Shaping an antibody against an archaeal thioredoxin domain

The starting design is an antibody Fv that sits against a helix, loop and neighboring strands of a thioredoxin domain protein from Thermoproteaceae. Every structure and binding effect here is a computed prediction, however plausible, and none is measured.

Target: MKYPVGYVLNSVEELGEAVKSCRAAFVMFFGRTCPYCRAFDPIFRHVGAKYADLANFVKAEVERFAFTASALGVMGTPTTFAFVDGEPAEALPGFAIAPVFEQFVQRNLRSARCG

Starting design: VH: QVQLVQSGAEVKKPGSSVKVSCKASGYSIKKYATHWVRQAPGQGLEWIGYINLLIGSTEYNQKFKDKATITADESTNTAYMELSSLRSEDTAVYYCARYSLKLSYWGQGTLVTVSS VL: DIQMTQSPSTLSASVGDRVTITCSASSSIEDVHWYQQKPGKAPKLLIYTTSNLQSGVPARFSGSGSGTEFTLTISSLQPDDFATYYCHQGNIRSWTFGQGTKVEVK

Here is the predicted structure of the unmutated complex.
Amino acid sequence: MKYPVGYVLNSVEELGEAVKSCRAAFVMFFGRTCPYCRAFDPIFRHVGAKYADLANFVKAEVERFAFTASALGVMGTPTTFAFVDGEPAEALPGFAIAPVFEQFVQRNLRSARCG
Amino acid sequence: QVQLVQSGAEVKKPGSSVKVSCKASGYSIKKYATHWVRQAPGQGLEWIGYINLLIGSTEYNQKFKDKATITADESTNTAYMELSSLRSEDTAVYYCARYSLKLSYWGQGTLVTVSS
Amino acid sequence: DIQMTQSPSTLSASVGDRVTITCSASSSIEDVHWYQQKPGKAPKLLIYTTSNLQSGVPARFSGSGSGTEFTLTISSLQPDDFATYYCHQGNIRSWTFGQGTKVEVK
């Protein structure tokens, strides 16, 4: 199932489906009251739109995904995880400008095995 | 297949330390957090803390902050938990566990007995 | 820290009984997870995120709840279900287990 860029996940089942790609998936953990998340969101969406055919770009509210965020070792927001072949591959803690986030996306797309 | 194999049972004297190992196979320990949980005889489960090499984070339950030290060695695919200044109430089975999005794999447990 | 209190601590039941275990949180939480543990073995995840059955878990197990009150239900107890059950909550930096509920033969 394909998710629109910036889709806010509603359940752990949706998270599992979003990361089961033969390609990469990018999951941004964000908080309800998070200024850096608000600043990063347009960058996440802009870069995500460029690669939307190759990966899912989805968001998870840390207050609703508290167990998952804790289990993944999320220490603050925003934090973006790259998943490759359904497994965590890299994490990008904090705000990133568009060139930095795009490089993060590109190197993890090169790691995808679905070819 | 994912497996977590822990080191063998230990008998220790009060005041000493112990280091329990948790060797992962079927995946890289860099990719997933490794959690530690203990269970004293006849008691429930207590979370000790975790390490996640992907983010570079380590967190502890406040109760165990001065008791436990969690480390990992990516080259041997092994996580470690060291307990210091052992007391009789530290007698327990200690488990390591891997968390993913929804499923945990658990080691077989390591009994640490602290007695004079 | 959030405290998790299970009720009852021990429950005597017969095969075929409907069993309900309650887990109360000291403050509002999003979700709980339920584990089954048999003597000498590591805990086994049954239900994640309040109501979702783990793969391979029989449909007689179900979970529900929200806020501070959560339940695990076994609709028709089977011989394999005599075990100790734990609820578990996790937030960033803190995981807490309930004290356990032992389900034993009546």
């Amino acid at each position: 199932m394909k998710y629109p860029v910036g889709y806010v996940l509603n359940s752990v089942e949706e998270l599992g489906e979003a990361v089961k790609s033969c390609r990469a998936a990018f999951v941004m953990f964000f908080g309800r009251t998070c200024p850096y998340c608000r600043a990063f969101d347009p960058i996440f969406r802009h870069v995500g739109a460029k690669y939307a055919d190759l990966a899912n770009f989805v968001k998870a509210e840390v207050e609703r995904f508290a167990f998952t965020a804790s289990a993944l070792g999320v220490m603050g927001t925003p934090t973006t995880f790259a998943f490759v072949d359904g497994e965590p591959a890299e994490a990008l803690p904090g705000f990133a400008i568009a060139p930095v986030f795009e490089q993060f996306v590109q190197r993890n797309l090169r790691s995808a095995r679905c070819g | 297949q994912v497996q977590l194999v822990q080191s063998g049972a230990e008998v220790k004297k009060p005041g000493s330390s112990v280091k329990v190992s948790c060797k992962a196979s079927g995946y890289s320990i860099k990719k997933y957090a490794t959690h530690w949980v203990r269970q004293a005889p006849g008691q429930g489960l207590e979370w000790i803390g975790y390490i996640n090499l992907l983010i570079g984070s380590t967190e502890y339950n406040q109760k165990f902050k001065d008791k436990a030290t969690i480390t990992a060695d990516e080259s041997t695919n092994t996580a470690y938990m060291e307990l210091s200044s052992l007391r009789s109430e530290d007698t327990a089975v200690y488990y390591c566990a891997r968390y993913s999005l929804k499923l945990s794999y658990w080691g077989q447990g390591t009994l640490v007995t602290v007695s004079s | 820290d959030i405290q998790m209190t299970q009720s009852p601590s021990t429950l005597s039941a017969s095969v075929g009984d409907r069993v309900t275990i309650t887990c109360s949180a000291s403050s509002s939480i999003e979700d709980v997870h339920w584990y089954q543990q048999k003597p000498g073995k590591a805990p086994k995840l049954l239900i994640y995120t309040t109501s979702n059955l783990q793969s391979g878990v029989p449909a007689r197990f179900s979970g529900s709840g929200s806020g501070t009150e959560f339940t695990l239900t076994i609709s028709s107890l089977q011989p394999d279900d005599f075990a100790t059950y734990y609820c578990h909550q996790g937030n960033i930096r803190s995981w807490t287990f309930g004290q356990g509920t032992k389900v034993e033969v009546k």

Residues are numbered sequentially along each chain. The light chain and the heavy chain's third binding loop, CDR-H3, gather around the target's helix at Phe67, Ser70 and Ala71. CDR-H2 covers the target's Gly73 loop and Phe81, while CDR-H1 reaches its Glu87 and Pro88.

1. Q: What happens with heavy-chain Y50F and L54I plus light-chain W95Y? A: The design ranks far worse. Originally, heavy-chain Tyr50 meets target Gly73, Leu54 covers Phe81 and the Pro88 strand, and light-chain Trp95 hydrogen-bonds to target Ser70. The variant cannot be placed reliably, so no single substitution can be blamed.

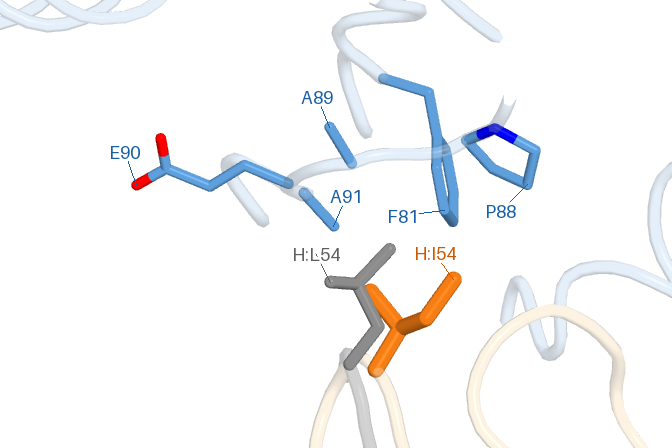
Heavy-chain L54I near target Phe81 and Pro88 to Ala91, with the old side chain gray, the new one orange and the target blue. Throughout, dashed lines are the polar contacts of just the one model drawn; the description keeps to bonds found in a majority of the models.

2. Q: How do heavy-chain I55T and S57N fare with light-chain N91D? A: This design is predicted to bind more tightly, and all three carry forward. In CDR-H2, Thr55 gives up isoleucine's contact with target Ala91 but hydrogen-bonds to the Gly73 backbone. Asn57 and Asp91 keep their predecessors' bonds to target Gly73 and Ser70, and heavy-chain Ala33 gains a backbone bond to target Ala71. Satisfying exposed backbone may explain the gain, though no substitution is isolated.

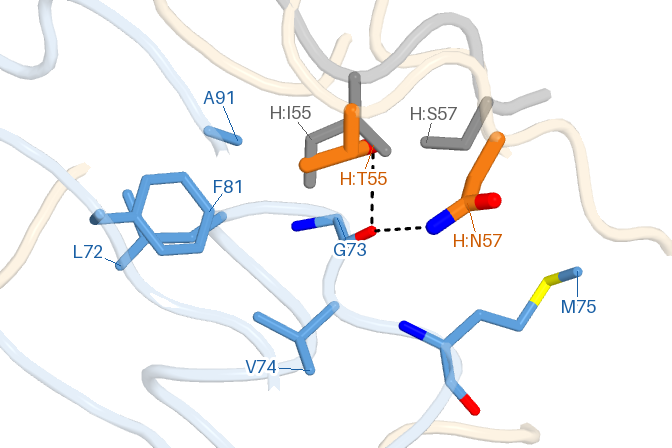
Heavy-chain I55T and S57N beside target Gly73, Met75 and Phe81.

3. Q: What does light-chain G90L do? A: It ranks far worse than the best design so far. Gly90, in CDR-L3, only grazes target Ala66 and Phe67, and leucine merely brushes Phe67. Light-chain His88 loses Phe67, and heavy-chain Leu54 loses target Phe81 and Glu90. In this setting, the added bulk seems to shift the fit without adding useful contact.

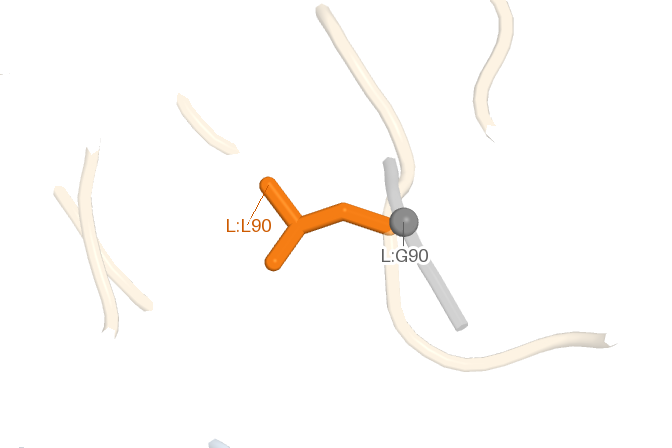
Light-chain G90L, with the old binder laid onto the new pose and no target residue close enough to draw.

4. Q: What about heavy-chain Y32F, A33S and Y99R? A: Predicted binding is far weaker. These positions had touched target Pro88, bonded to the Ala71 backbone and rested against Phe67, respectively. A charged arginine may suit that greasy helix face poorly, but without a trustworthy pose the cause stays open.

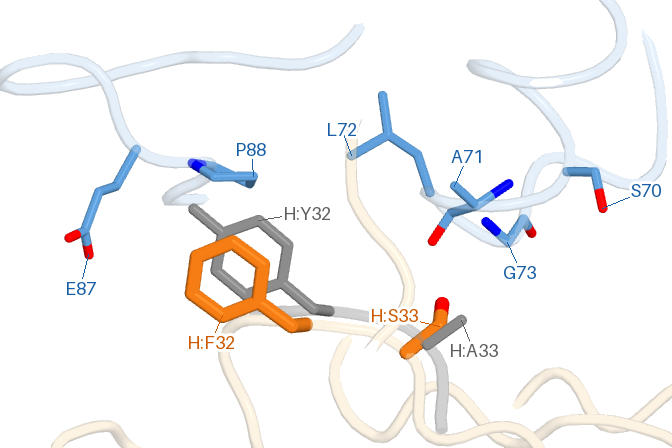
Heavy-chain Y32F and A33S near target Ala71, Leu72 and Pro88, with the variant laid onto the earlier design's pose.

5. Q: And heavy-chain N52M together with light-chain G90L? A: The pair ranks better, and both are kept. Met52 trades asparagine's hydrogen bond to the target Leu72 backbone for nonpolar contact with Leu72 and Phe81. Leu90 now nestles against target Ala66, Phe67 and Ser70, while heavy-chain His35 and Tyr50 gain bonds to the target backbone. Since G90L alone ranks far worse, its effect apparently depends on the rest of the interface.

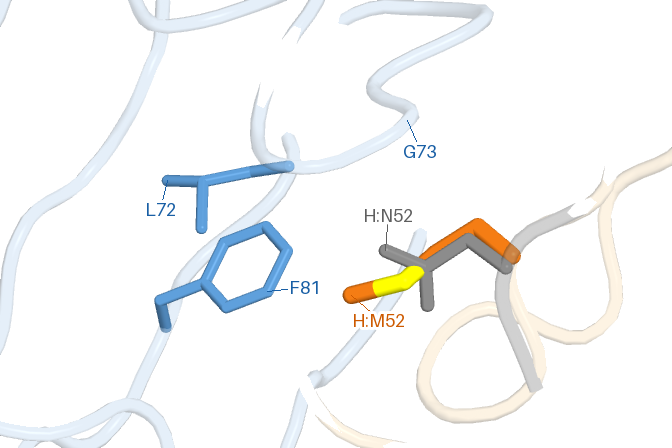
Heavy-chain N52M among target Leu72, Gly73 and Phe81.

6. Q: How does heavy-chain S100A combine with light-chain E30R and I92V? A: The result ranks far worse. In CDR-L1, Glu30 had a salt bridge to target Arg32. Arg30 finds Glu61 instead, but sits near the like charges of Arg32 and Arg64. The shorter Val92 loses target Val62 and hardly reaches Met75, while position 100 stays peripheral. Repulsion and lost packing are both plausible causes.

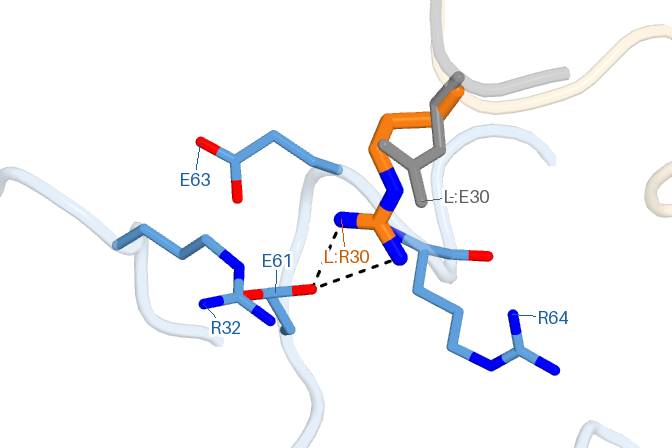
Light-chain E30R near target Arg32, Glu61, Glu63 and Arg64.

7. Q: Does heavy-chain L103S matter? A: It is predicted to bind more tightly and joins the best design so far. Leucine and serine at this CDR-H3 position both just skim target Phe67, so the contacts do not explain the improvement.

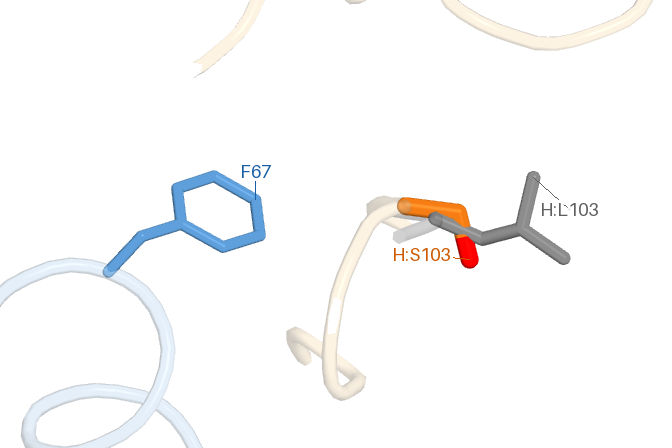
Heavy-chain L103S near target Phe67.

8. Q: What if heavy-chain M52N restores the original residue? A: The design ranks worse. Asn52 regains its bond to the target Leu72 backbone but lacks methionine's contact with Phe81, although heavy-chain Leu54 picks up Phe81 and Glu90. This isolated change suggests that nonpolar filling is worth more here than the hydrogen bond.

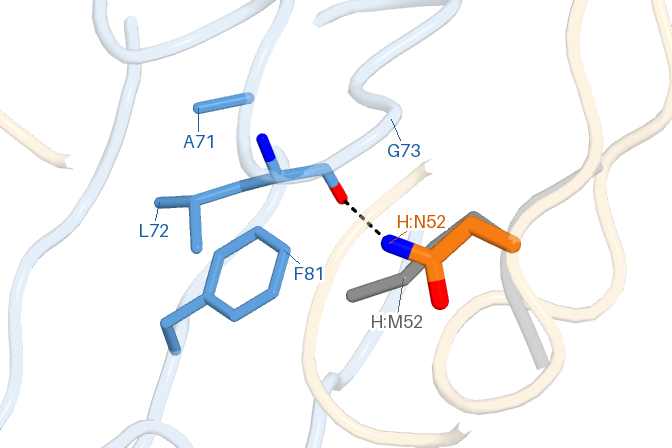
Heavy-chain M52N beside target Ala71, Leu72, Gly73 and Phe81.

9. Q: What comes of heavy-chain A33H, Y50L and S103D? A: The design is predicted to bind far more weakly. Ala33 had bonded to the target Ala71 backbone and Tyr50 to that of Gly73, with Ser103 at the margin. Histidine could crowd the helix, and leucine has no hydroxyl to offer, but the new pose is too uncertain to test either idea.

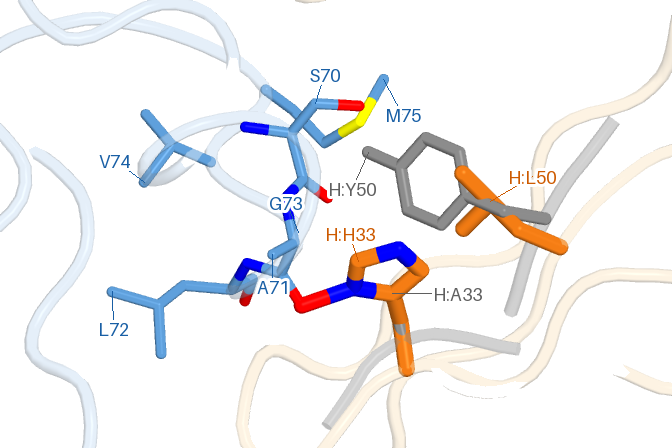
Heavy-chain A33H and Y50L along target Ser70 to Met75.

10. Q: How does heavy-chain Y32D fare? A: It ranks far worse. In the best design so far, Tyr32 of CDR-H1 lies against target Leu72 and Pro88 and hydrogen-bonds to Glu87. Aspartate loses all of this and only grazes Ala71, and its charge probably sits poorly near Glu87. A salt bridge gained between heavy-chain Lys31 and Glu87 does not compensate.

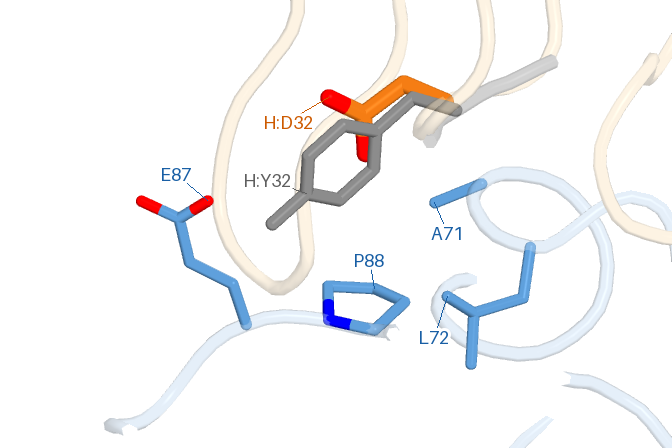
Heavy-chain Y32D near target Ala71, Leu72, Glu87 and Pro88.

11. Q: And heavy-chain Y32L? A: Predicted binding is weaker, though the drop is smaller than with aspartate. Leucine makes only glancing contact with target Ala71 and Leu72, missing Pro88 and Glu87, and the heavy-chain Lys31 salt bridge appears again. Being nonpolar seems insufficient without tyrosine's reach and hydroxyl.

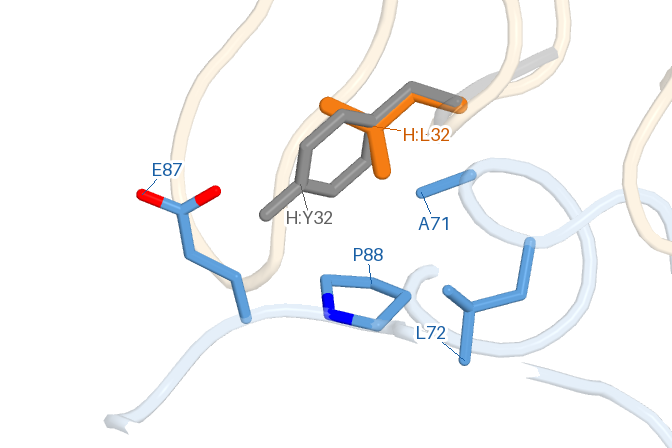
Heavy-chain Y32L near target Ala71, Leu72, Glu87 and Pro88.

12. Q: What follows from heavy-chain M52N and Y99L with light-chain I92G? A: This combination ranks far worse. It removes the methionine by target Phe81, the ring against Phe67 and Ala71, and the isoleucine touching Val62, Val74 and Met75. No dependable pose emerges. M52N is already unfavorable alone, but the other shares cannot be separated.

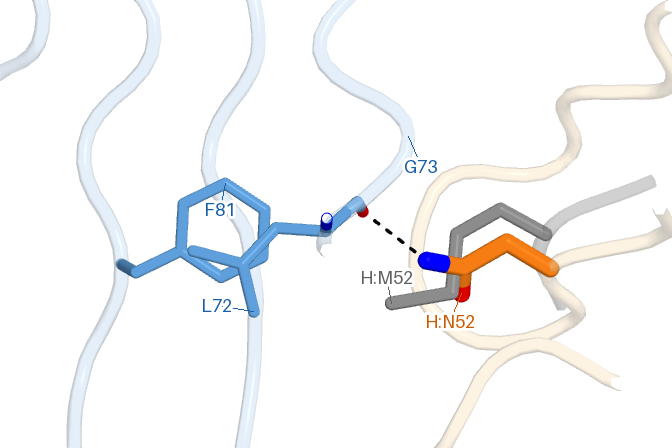
Heavy-chain M52N by target Leu72, Gly73 and Phe81.

13. Q: What does heavy-chain S103K change? A: The ranking stays about the same, so Ser103 remains. Lysine, like serine, scarcely meets target Phe67. Both are polar, which may suit a marginal position better than the original leucine.

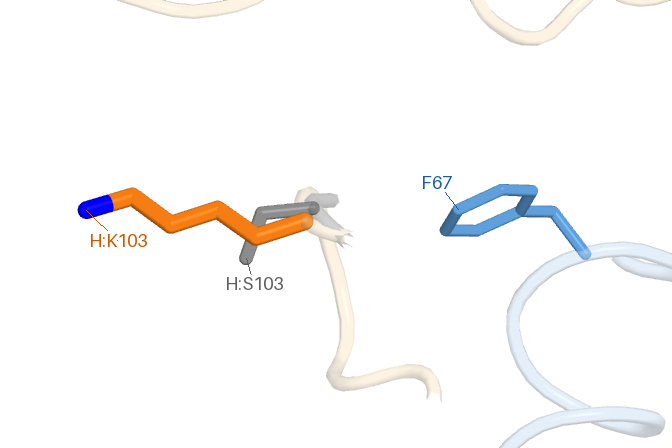
Heavy-chain S103K near target Phe67.

14. Q: How about heavy-chain S100N? A: Predicted binding is essentially unchanged, and Ser100 stays. Both side chains only brush target Phe67 and Ala71 from CDR-H3, so the amide apparently finds nothing new to hold.

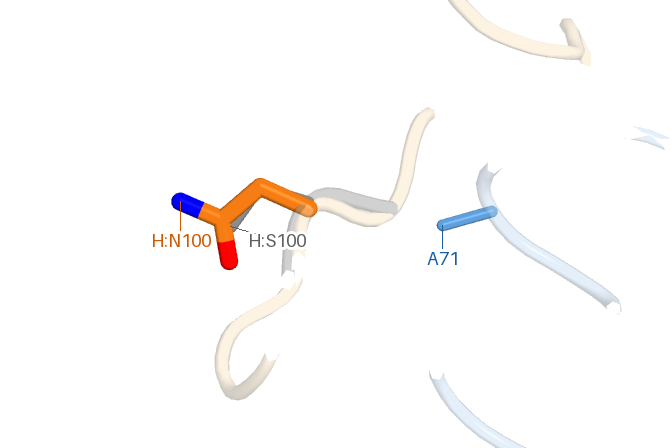
Heavy-chain S100N near target Ala71.

15. Q: What is the effect of heavy-chain T55L and T58V? A: The design ranks about level, and neither is adopted. Leu55 gives up threonine's bond to target Gly73, keeps Phe81 and adds Ala91 and Pro93. Position 58 hardly reaches target Met75 either way. Extra nonpolar contact may offset the lost hydrogen bond.

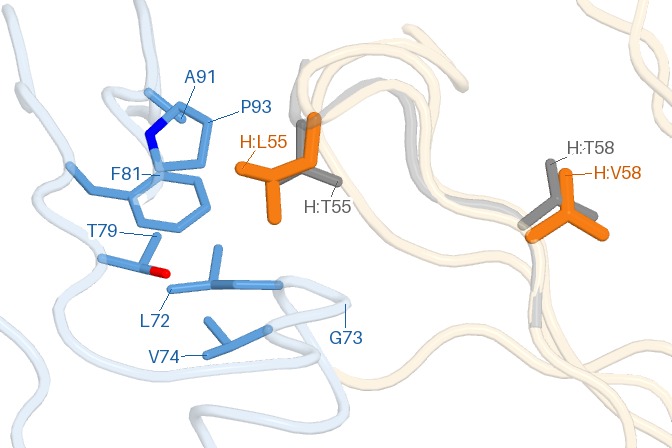
Heavy-chain T55L and T58V near target Gly73, Phe81, Ala91 and Pro93.

16. Q: What happens with heavy-chain Y32D and light-chain L90F? A: The pair is predicted to bind far more weakly. Asp32 again loses tyrosine's hold on target Leu72, Glu87 and Pro88. Phe90 touches target Ala66 and Phe67 as leucine does, though light-chain Leu45 loses Phe67. Y32D alone could account for the fall, leaving phenylalanine's effect unknown.

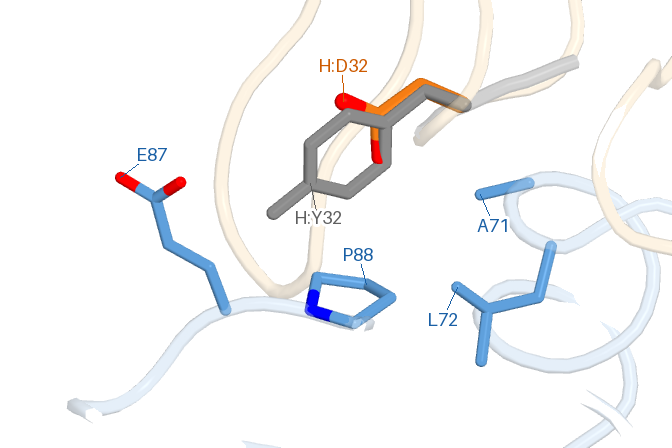
Heavy-chain Y32D beside target Ala71, Leu72, Glu87 and Pro88.

The best overall is design 7, which ranks far better than the start and has a confidently predicted interface. It carries heavy-chain N52M, I55T, S57N and L103S with light-chain G90L and N91D.

Final design: VH: QVQLVQSGAEVKKPGSSVKVSCKASGYSIKKYATHWVRQAPGQGLEWIGYIMLLTGNTEYNQKFKDKATITADESTNTAYMELSSLRSEDTAVYYCARYSLKSSYWGQGTLVTVSS VL: DIQMTQSPSTLSASVGDRVTITCSASSSIEDVHWYQQKPGKAPKLLIYTTSNLQSGVPARFSGSGSGTEFTLTISSLQPDDFATYYCHQLDIRSWTFGQGTKVEVK

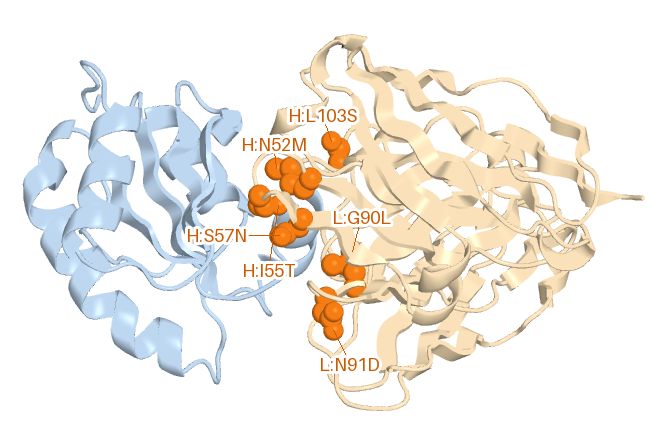
The final complex, with the target pale blue, the binder pale orange and the side chains that differ from the start as orange spheres.

So what does this target want? The predictions most clearly favor tyrosine at heavy-chain 32, spanning target Leu72, Glu87 and Pro88, and methionine at heavy-chain 52, against Leu72 and Phe81. The favored design also offers hydrogen bonds to the target backbone from Ser70 to Gly73, through heavy-chain Ala33, His35, Tyr50, Thr55 and Asn57, although nonpolar contact may serve equally at 55. Target Phe67 is surrounded by heavy-chain Tyr99 and light-chain His33, Leu45, Tyr48 and Leu90, with Leu90 favored only alongside Met52. Heavy-chain 100 tolerates serine or asparagine, and 103 does better with a polar residue than with leucine.

The predictions argue against a shorter or acidic side chain at heavy-chain 32 and a return to asparagine at 52. More tentatively, since these changes come only in groups, they discourage positive charge at light-chain 30 near the target's arginines, trimming light-chain Ile92, and replacing heavy-chain Tyr50 or Tyr99.